The target is sigma-70 region 2 from Peptostreptococcaceae: MNNFKTYEDVENLVVIFFEGDEYEKTQALEEIISSFKPLIVKLMMKYFHRYDEDFMQDGIVELIQRTISYDYKKYHKFSGYIKFYMEHYFRRLYFKQNFEQNISCDELYDTDISQNDIYDYEITSMVENLEEKQCYIIRENVLKNKKLKKVARDMNISYIYAKKIKKRAIENLKKSM

The starting design is a 74-residue minibinder with three helices: SSLKEEIEYGLSEAKKVGPADFQLGFLQEMLDFYKDKLESLDGRNSKLARRKKKQLREAIETVKELMEEVRENN

Folding the sequences together gives this model.
């Protein structure tokens, strides 16, 4: 329960990252990444409603690039800078994914769809994943504002059970913060 | 929400983070992003693609107008 760094601790890490020797730079970067992994989880849950290792990896890369680009001599609020750019990174990623999906469907329709090869790769992952039920409920109920009773009906589960899954999902999100 | 609302929200958040040069940097990234998406539709002429192109052109103009506004107020 002592993983949080203060604002000042993070600002000190940034100074070490830019001014330290190669060992100090590496250690500071690792601590910066560790400090902001919960933000990345929060954002992927907000926009994509699930934990996904590819989103974590992509988020870490973006965090590193924004850290390198940060002008620490000009600005004083690294955490605010990172929160802003990471949020908008995930917003653009969400836009891009939906943009590509909509265009792909339209092209398939325009090219006379006599057979649609819908890849069924999701079945294996869905059978095994209680955490995906948690993500589904958070996305549909919390982020899309569907009533939880409707979400429960869509999932073929009771409303009481849906509340239980939602409570556990929220608890898991809090642990990642 | 419309793309205009998205751009205006982003600028309002950028104003909380930094001064005009930070805000212009953010707006430039939005401009580049929308231009890239518009270019990705080159050669596509479906009804949906034409609607998306129009929306993206309008977003690009909104970003340019806001960039001018930020420059003029600073």
């Amino acid at each position: 329960m002592n993983n949080f760094k203060t604002y000042e601790d993070v600002e000190n890490l940034v100074v070490i990252f830019f001014e330290g020797d190669e060992y100090e730079k590496t250690q500071a970067l690792e601590e910066i990444i560790s400090s902001f992994k919960p933000l990345i989880v929060k954002l992927m849950m907000k926009y994509f409603h699930r934990y996904d290792e590819d989103f974590m990896q992509d988020g870490i890369v973006e965090l590193i690039q924004r850290t390198i680009s940060y002008d620490y001599k000009k600005y004083h609020k690294f955490s605010g800078y990172i929160k802003f750019y990471m949020e908008h990174y995930f917003r653009r990623l969400y836009f891009k994914q939906n943009f590509e999906q909509n265009i792909s469907c339209d092209e398939l329709y325009d090219t006379d769809i006599s057979q649609n090869d819908i890849y069924d790769y999701e079945i294996t992952s869905m059978v095994e994943n209680l955490e995906e039920k948690q993500c589904y409920i958070i996305r549909e109920n919390v982020l899309k504002n569907k009533k939880l009773k409707k979400v429960a009906r869509d999932m073929n589960i009771s409303y009481i059970y849906a509340k239980k899954i939602k409570k556990r999902a929220i608890e898991n999100l809090k642990k990642s913060m | 929400s419309s793309l205009k609302e998205e751009i205006e929200y982003g600028l309002s958040e950028a104003k909380k983070v930094g001064p005009a040069d930070f805000q212009l940097g953010f707006l430039q990234e939005m401009l580049d992003f929308y231009k890239d998406k518009l270019e990705s539709l080159d050669g596509r002429n479906s009804k949906l693609a034409r609607r998306k192109k129009k929306q993206l052109r309008e977003a690009i103009e909104t970003v340019k107008e806001l960039m001018e506004e930020v420059r003029e107020n600073n």

The site is largely helical. The target offers an aromatic patch around Tyr81, Phe84, Tyr85 and His88, and a hydrophobic stretch along Phe95, Phe99 and Ile103. Its charged residues include Arg66, Lys74, Arg91 and Arg92, with Asp106 and Glu107 beyond the hydrophobic stretch. Every structure and outcome here is a model's prediction, not an experimental result.

The first candidate makes the binder substitutions Gly10→Ala/Lys52→Tyr. Gly10, in helix 1, grazes the target's Phe84 and His88, while Lys52, in helix 3, lies against its Phe99 and Ile103. Binding is expected to increase greatly, and this becomes the best design so far. Ala10 adds no contacts, but Tyr52 keeps the lysine's partners and hydrogen-bonds to the target's Asn102. A ring plausibly suits this greasy surface, and alanine may steady the helix, though their contributions cannot be separated.

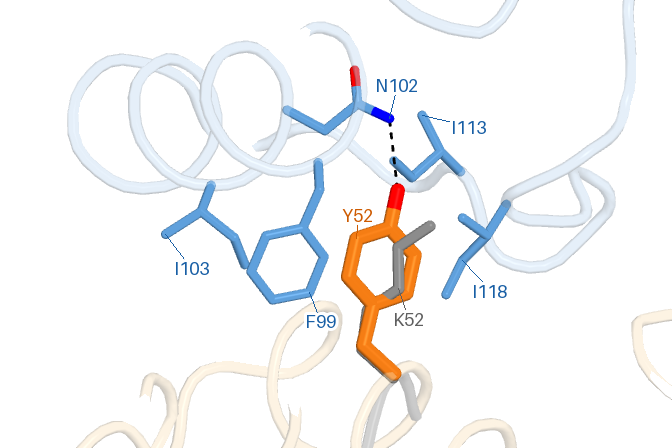
Lys52→Tyr near the target's Phe99, Asn102 and Ile103, with the old binder laid onto the new pose; old side chains are gray, new ones orange and target residues blue. In every panel, a dashed line is a polar contact in that particular model; a bond that most other predictions lack is treated as absent in the text.

Glu29→Tyr/Phe33→Asp/Lys37→Arg changes helix 2, where Glu29 forms a salt bridge with the target's Arg66, Phe33 rests on its Arg92 and Phe95, and Lys37 on its Phe99. The predicted interface becomes much weaker, with no reliable pose. Losing a charge pair and putting a carboxylate beside an aromatic ring are both plausible costs.

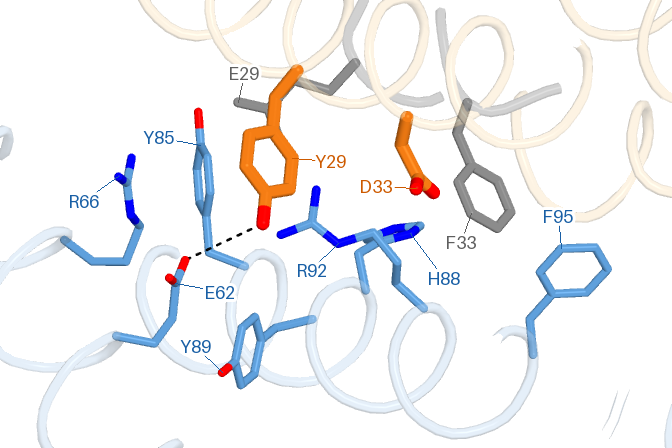
Glu29→Tyr and Phe33→Asp, with target residues including Arg66, Arg92 and Phe95.

Phe33→Tyr/Leu41→Val alters the same phenylalanine and a helix 2 leucine that meets the target's Phe99 and Ile103. The modelled binder is far less sticky. The pose shifts: Tyr33 loses the target's Phe95, Val41 loses its Ile103, and the binder's Tyr52 parts from Asn102 and Ile103. An added hydroxyl or a shorter side chain may be enough to disturb the fit.

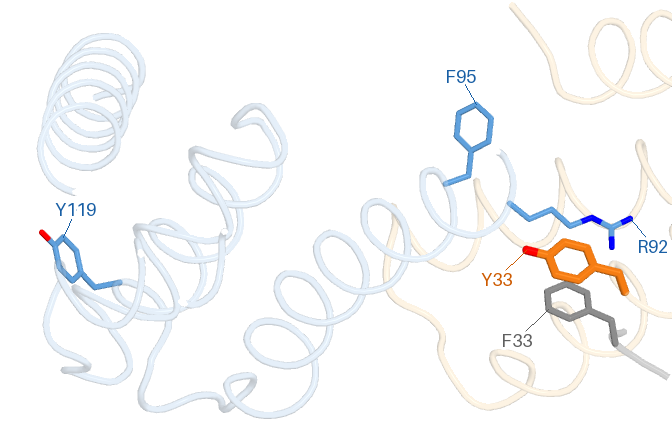
Phe33→Tyr beside the target's Arg92 and Phe95.

In Asp21→Tyr/Arg51→Tyr, the helix 2 aspartate has a salt bridge to the target's Lys74 and a hydrogen bond to its Tyr75, while Arg51, in helix 3, has no lasting partner. Against the best design so far, the predicted hold is much looser. Tyr21 touches both target residues but makes neither bond, suggesting that bulk is a poor replacement for charge here.

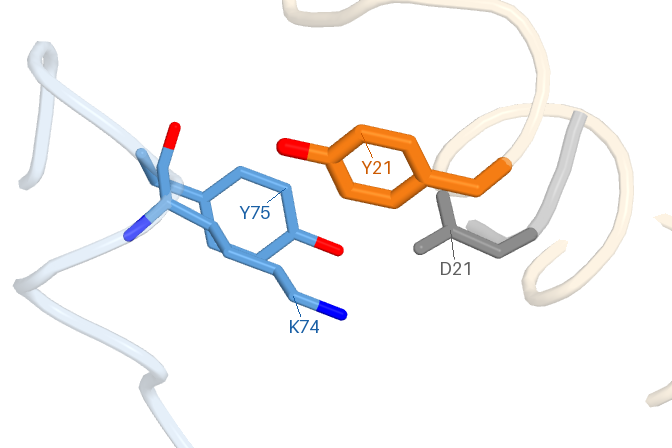
Asp21→Tyr beside the target's Lys74 and Tyr75.

Ala10→Gly/Asp21→Glu/Tyr52→Met restores the glycine, lengthens the acid facing the target's Lys74, and replaces the ring at its Phe99, Asn102 and Ile103. Binding is expected to stay about level, so the best design so far stands. Glu21 keeps the salt bridge, and Met52 still touches Phe99 and Asn102, though both hydrogen bonds go. Charge at 21 and hydrophobic contact at 52 may matter more than those bonds.

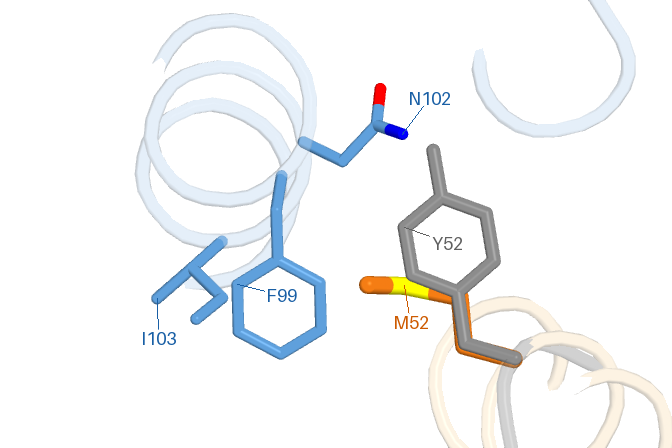
Tyr52→Met near the target's Phe99, Asn102 and Ile103, with the old binder laid onto the new pose.

Glu29→Lys/Arg51→Thr reverses the charge paired with the target's Arg66 and shortens the unpartnered arginine. The computed interface becomes much weaker, and no dependable pose emerges. Repulsion between Lys29 and the target's arginines is a likely reason, although the change at 51 may contribute.

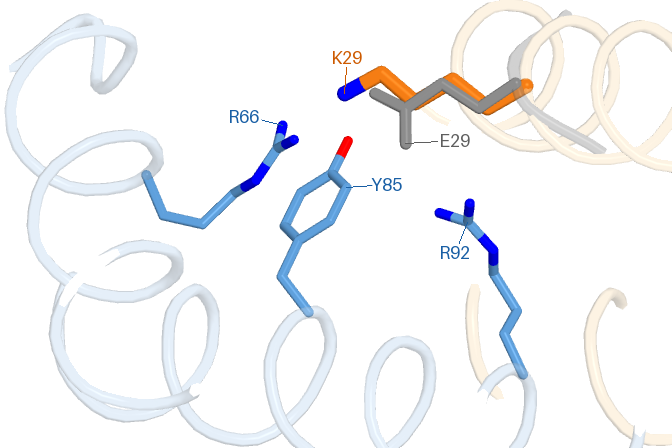
Glu29→Lys among the target's Arg66, Tyr85 and Arg92.

Next comes Phe22→Glu/Arg44→Lys/Arg51→Lys. Phe22, in helix 2, nestles against the target's Tyr81, Phe84 and Tyr85. Arg44, in a loop, touches its Ile103 and pairs with its Glu107, while Arg51 has no steady contact. The binder is predicted to be far less sticky, and its placement is uncertain. A charge in the aromatic patch is the likeliest problem.

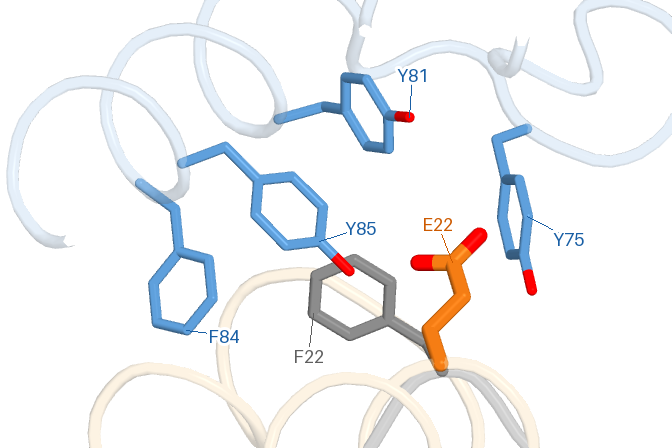
Phe22→Glu near the target's Tyr81, Phe84 and Tyr85, with the variant laid onto the earlier design's pose.

Tyr9→Trp/Met30→Leu/Leu56→Phe changes a residue in each helix. In the best design so far, Tyr9 and Met30 have no consistent target contact, and Leu56 only brushes the target's Phe95 and Phe99. The predicted hold is firmer, and all three substitutions are carried forward. In a shifted pose, Trp9 lies on the target's His88 and Arg91, Leu30 grazes its Arg92, and Phe56 settles against both phenylalanines. The binder's Glu29 also gains a salt bridge to Arg92. Larger rings probably reach surface that was loosely covered, but the credit is shared.

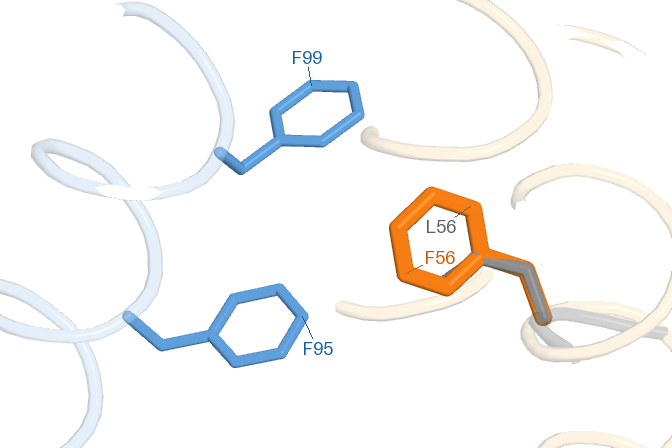
Leu56→Phe beside the target's Phe95 and Phe99, with the old binder laid onto the new pose.

Leu41→Arg/Arg44→Gln replaces the leucine on the target's Phe99 and Ile103, along with a now well-connected arginine. Arg44 pairs with the target's Asp106 and Glu107 and hydrogen-bonds to its Asn145 and the backbone of Ile103 and Asn141, though it sits near the like-charged Lys166. Binding is expected to fall sharply, with no trustworthy pose. The candidate puts charge on a hydrophobic surface and removes it from an acidic one, and either could be costly.

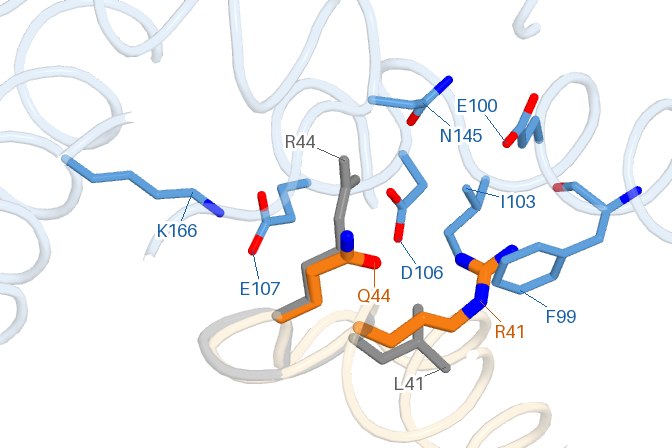
Leu41→Arg and Arg44→Gln near the target's Phe99, Ile103, Asp106 and Glu107, with the variant laid onto the earlier design's pose.

Asp42→Glu/Arg44→Lys changes that arginine and a loop neighbor that skims the target's Lys149 and Tyr159. The predicted interface is neither stronger nor weaker, and the candidate is not adopted. Glu42 has no steady contact, and Lys44 keeps only the salt bridge to the target's Glu107. A positive charge may supply most of what position 44 needs.

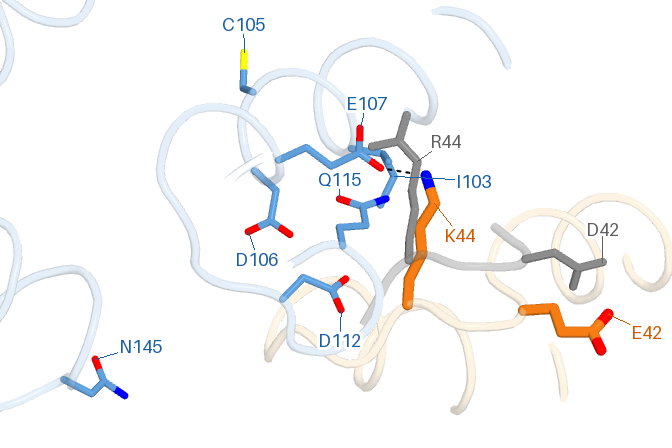
Asp42→Glu and Arg44→Lys, with target residues including Asp106, Glu107 and Asn145.

In Ala14→Ile/Lys37→Thr/Lys47→Asp, the helix 1 alanine touches the target's Phe84, and Lys37 lies along its Lys96 and Phe99. Lys47, in helix 3, meets its Asp110 and makes a backbone hydrogen bond there. The modelled binder is less sticky. Thr37 loses the target's Lys96, and Asp47 loses Asp110, perhaps through repulsion. Ile14 gains the target's Tyr85 but may crowd the patch, since the binder's Val17 and Phe22 both leave Phe84.

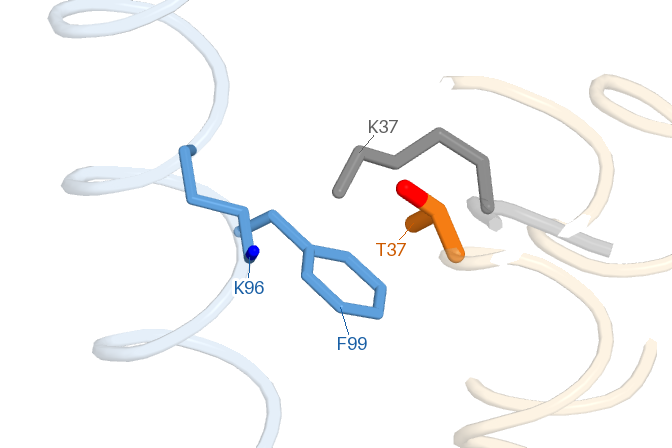
Lys37→Thr beside the target's Lys96 and Phe99.

Phe22→Ile/Asp42→Val/Phe56→Trp alters the ring in the aromatic patch, the lightly engaged loop aspartate, and the ring on the target's Phe95 and Phe99. The computed hold is much looser, without a credible pose. Isoleucine lacks phenylalanine's flat face and tryptophan may be too big, so hydrophobicity alone may not suffice.

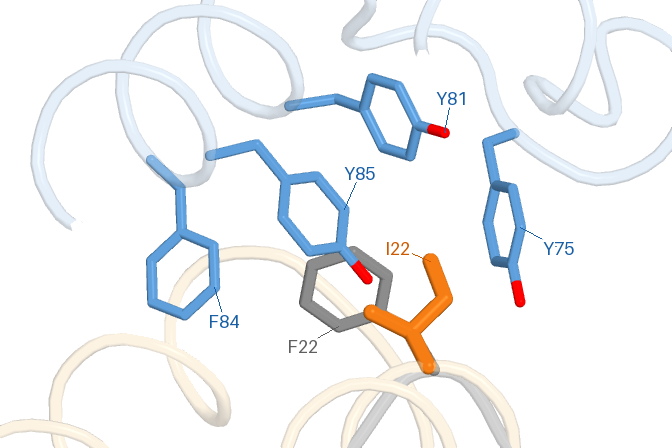
Phe22→Ile near the target's Tyr81, Phe84 and Tyr85, with the variant laid onto the earlier design's pose.

Lys37→Ile/Ala49→Ile/Tyr52→Ile replaces the lysine on the target's Lys96 and Phe99, a helix 3 alanine grazing its Ile103 and Asp106, and the tyrosine bonded to its Asn102. Binding is expected to decrease greatly. Ile37 trades the target's Lys96 for Phe95, Ile49 only grazes Ile103, and Ile52 loses Asn102. The salt bridge from the binder's Glu29 to Arg92 also goes. Stiff, branched isoleucine may fit at 52 less well than tyrosine or methionine, though its companions could be responsible.

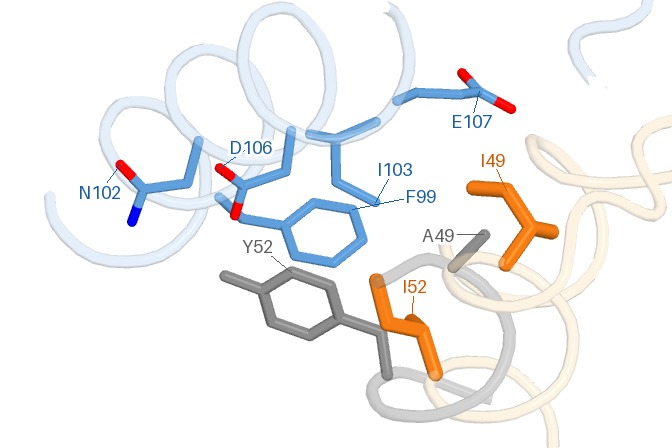
Ala49→Ile and Tyr52→Ile, with target residues including Phe99, Asn102 and Ile103.

Glu13→Lys/Phe56→Tyr changes a helix 1 glutamate resting on the target's Phe84 and the ring against its Phe95 and Phe99. The predicted interface becomes much weaker, and the pose is unresolved. The old contacts offer no clear explanation, though added positive charge near a basic face or a buried hydroxyl could hurt.

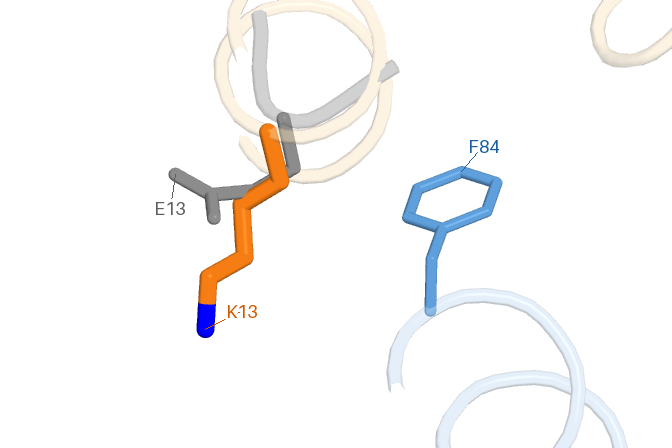
Glu13→Lys beside the target's Phe84.

In Leu3→Tyr/Phe26→Leu/Lys47→Tyr, Leu3 of helix 1 touches the target's Phe95, Phe26 of helix 2 its Phe84 and His88, and Lys47 its Asp110. The modelled binder is far less sticky. Tyr3 and Leu26 keep their partners, but the pose shifts and Tyr47 moves to the target's Ser125 and Met126. The binder's Trp9 loses His88, and its Arg44 loses its packing on Ile103. The same partners may conceal a poorer fit.

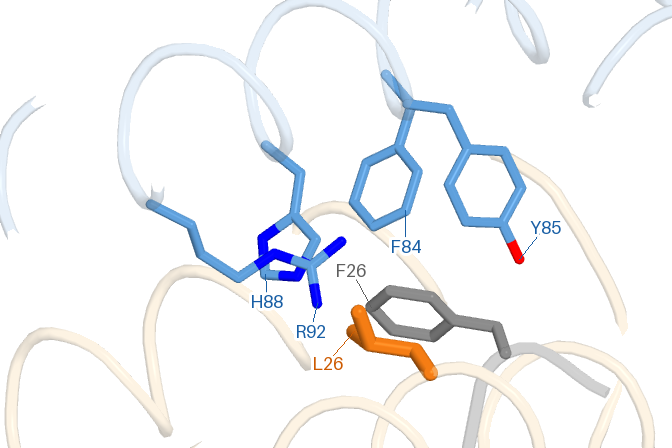
Phe26→Leu among the target's Phe84, Tyr85, His88 and Arg92.

The best design overall carries Tyr9→Trp/Gly10→Ala/Met30→Leu/Lys52→Tyr/Leu56→Phe. It is predicted to bind far better than the start, with a confidently modelled interface.

Its sequence is: SSLKEEIEWALSEAKKVGPADFQLGFLQELLDFYKDKLESLDGRNSKLARRYKKQFREAIETVKELMEEVRENN

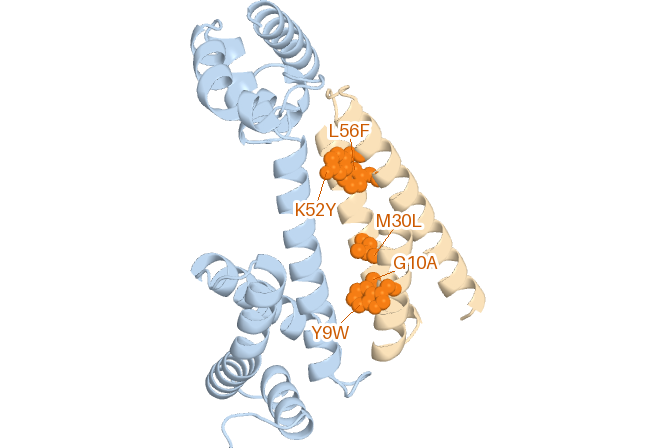
The whole final complex, with the target pale blue, the binder pale orange and side chains that differ from the start as orange spheres.

The predictions favor a binder that covers both of this target's nonpolar surfaces, although grouped substitutions make each position's preference an inference. Around the target's Phe84 and His88, they favor phenylalanines at binder positions 22 and 26, tryptophan at 9 and a small residue at 14. Along its Phe95, Phe99 and Ile103, they favor phenylalanines at 33 and 56, leucine at 41, and tyrosine or perhaps methionine at 52.

They also favor matched charges: an acid at 21 for the target's Lys74, glutamate at 29 for its Arg66 and Arg92, and arginine or lysine at 44 for its Glu107. The changes to avoid are those seen in the weaker predictions: giving up these charge pairs, placing charges at 22, 33 or 41, adding hydroxyls at 33 or 56, and swapping interface rings for branched side chains.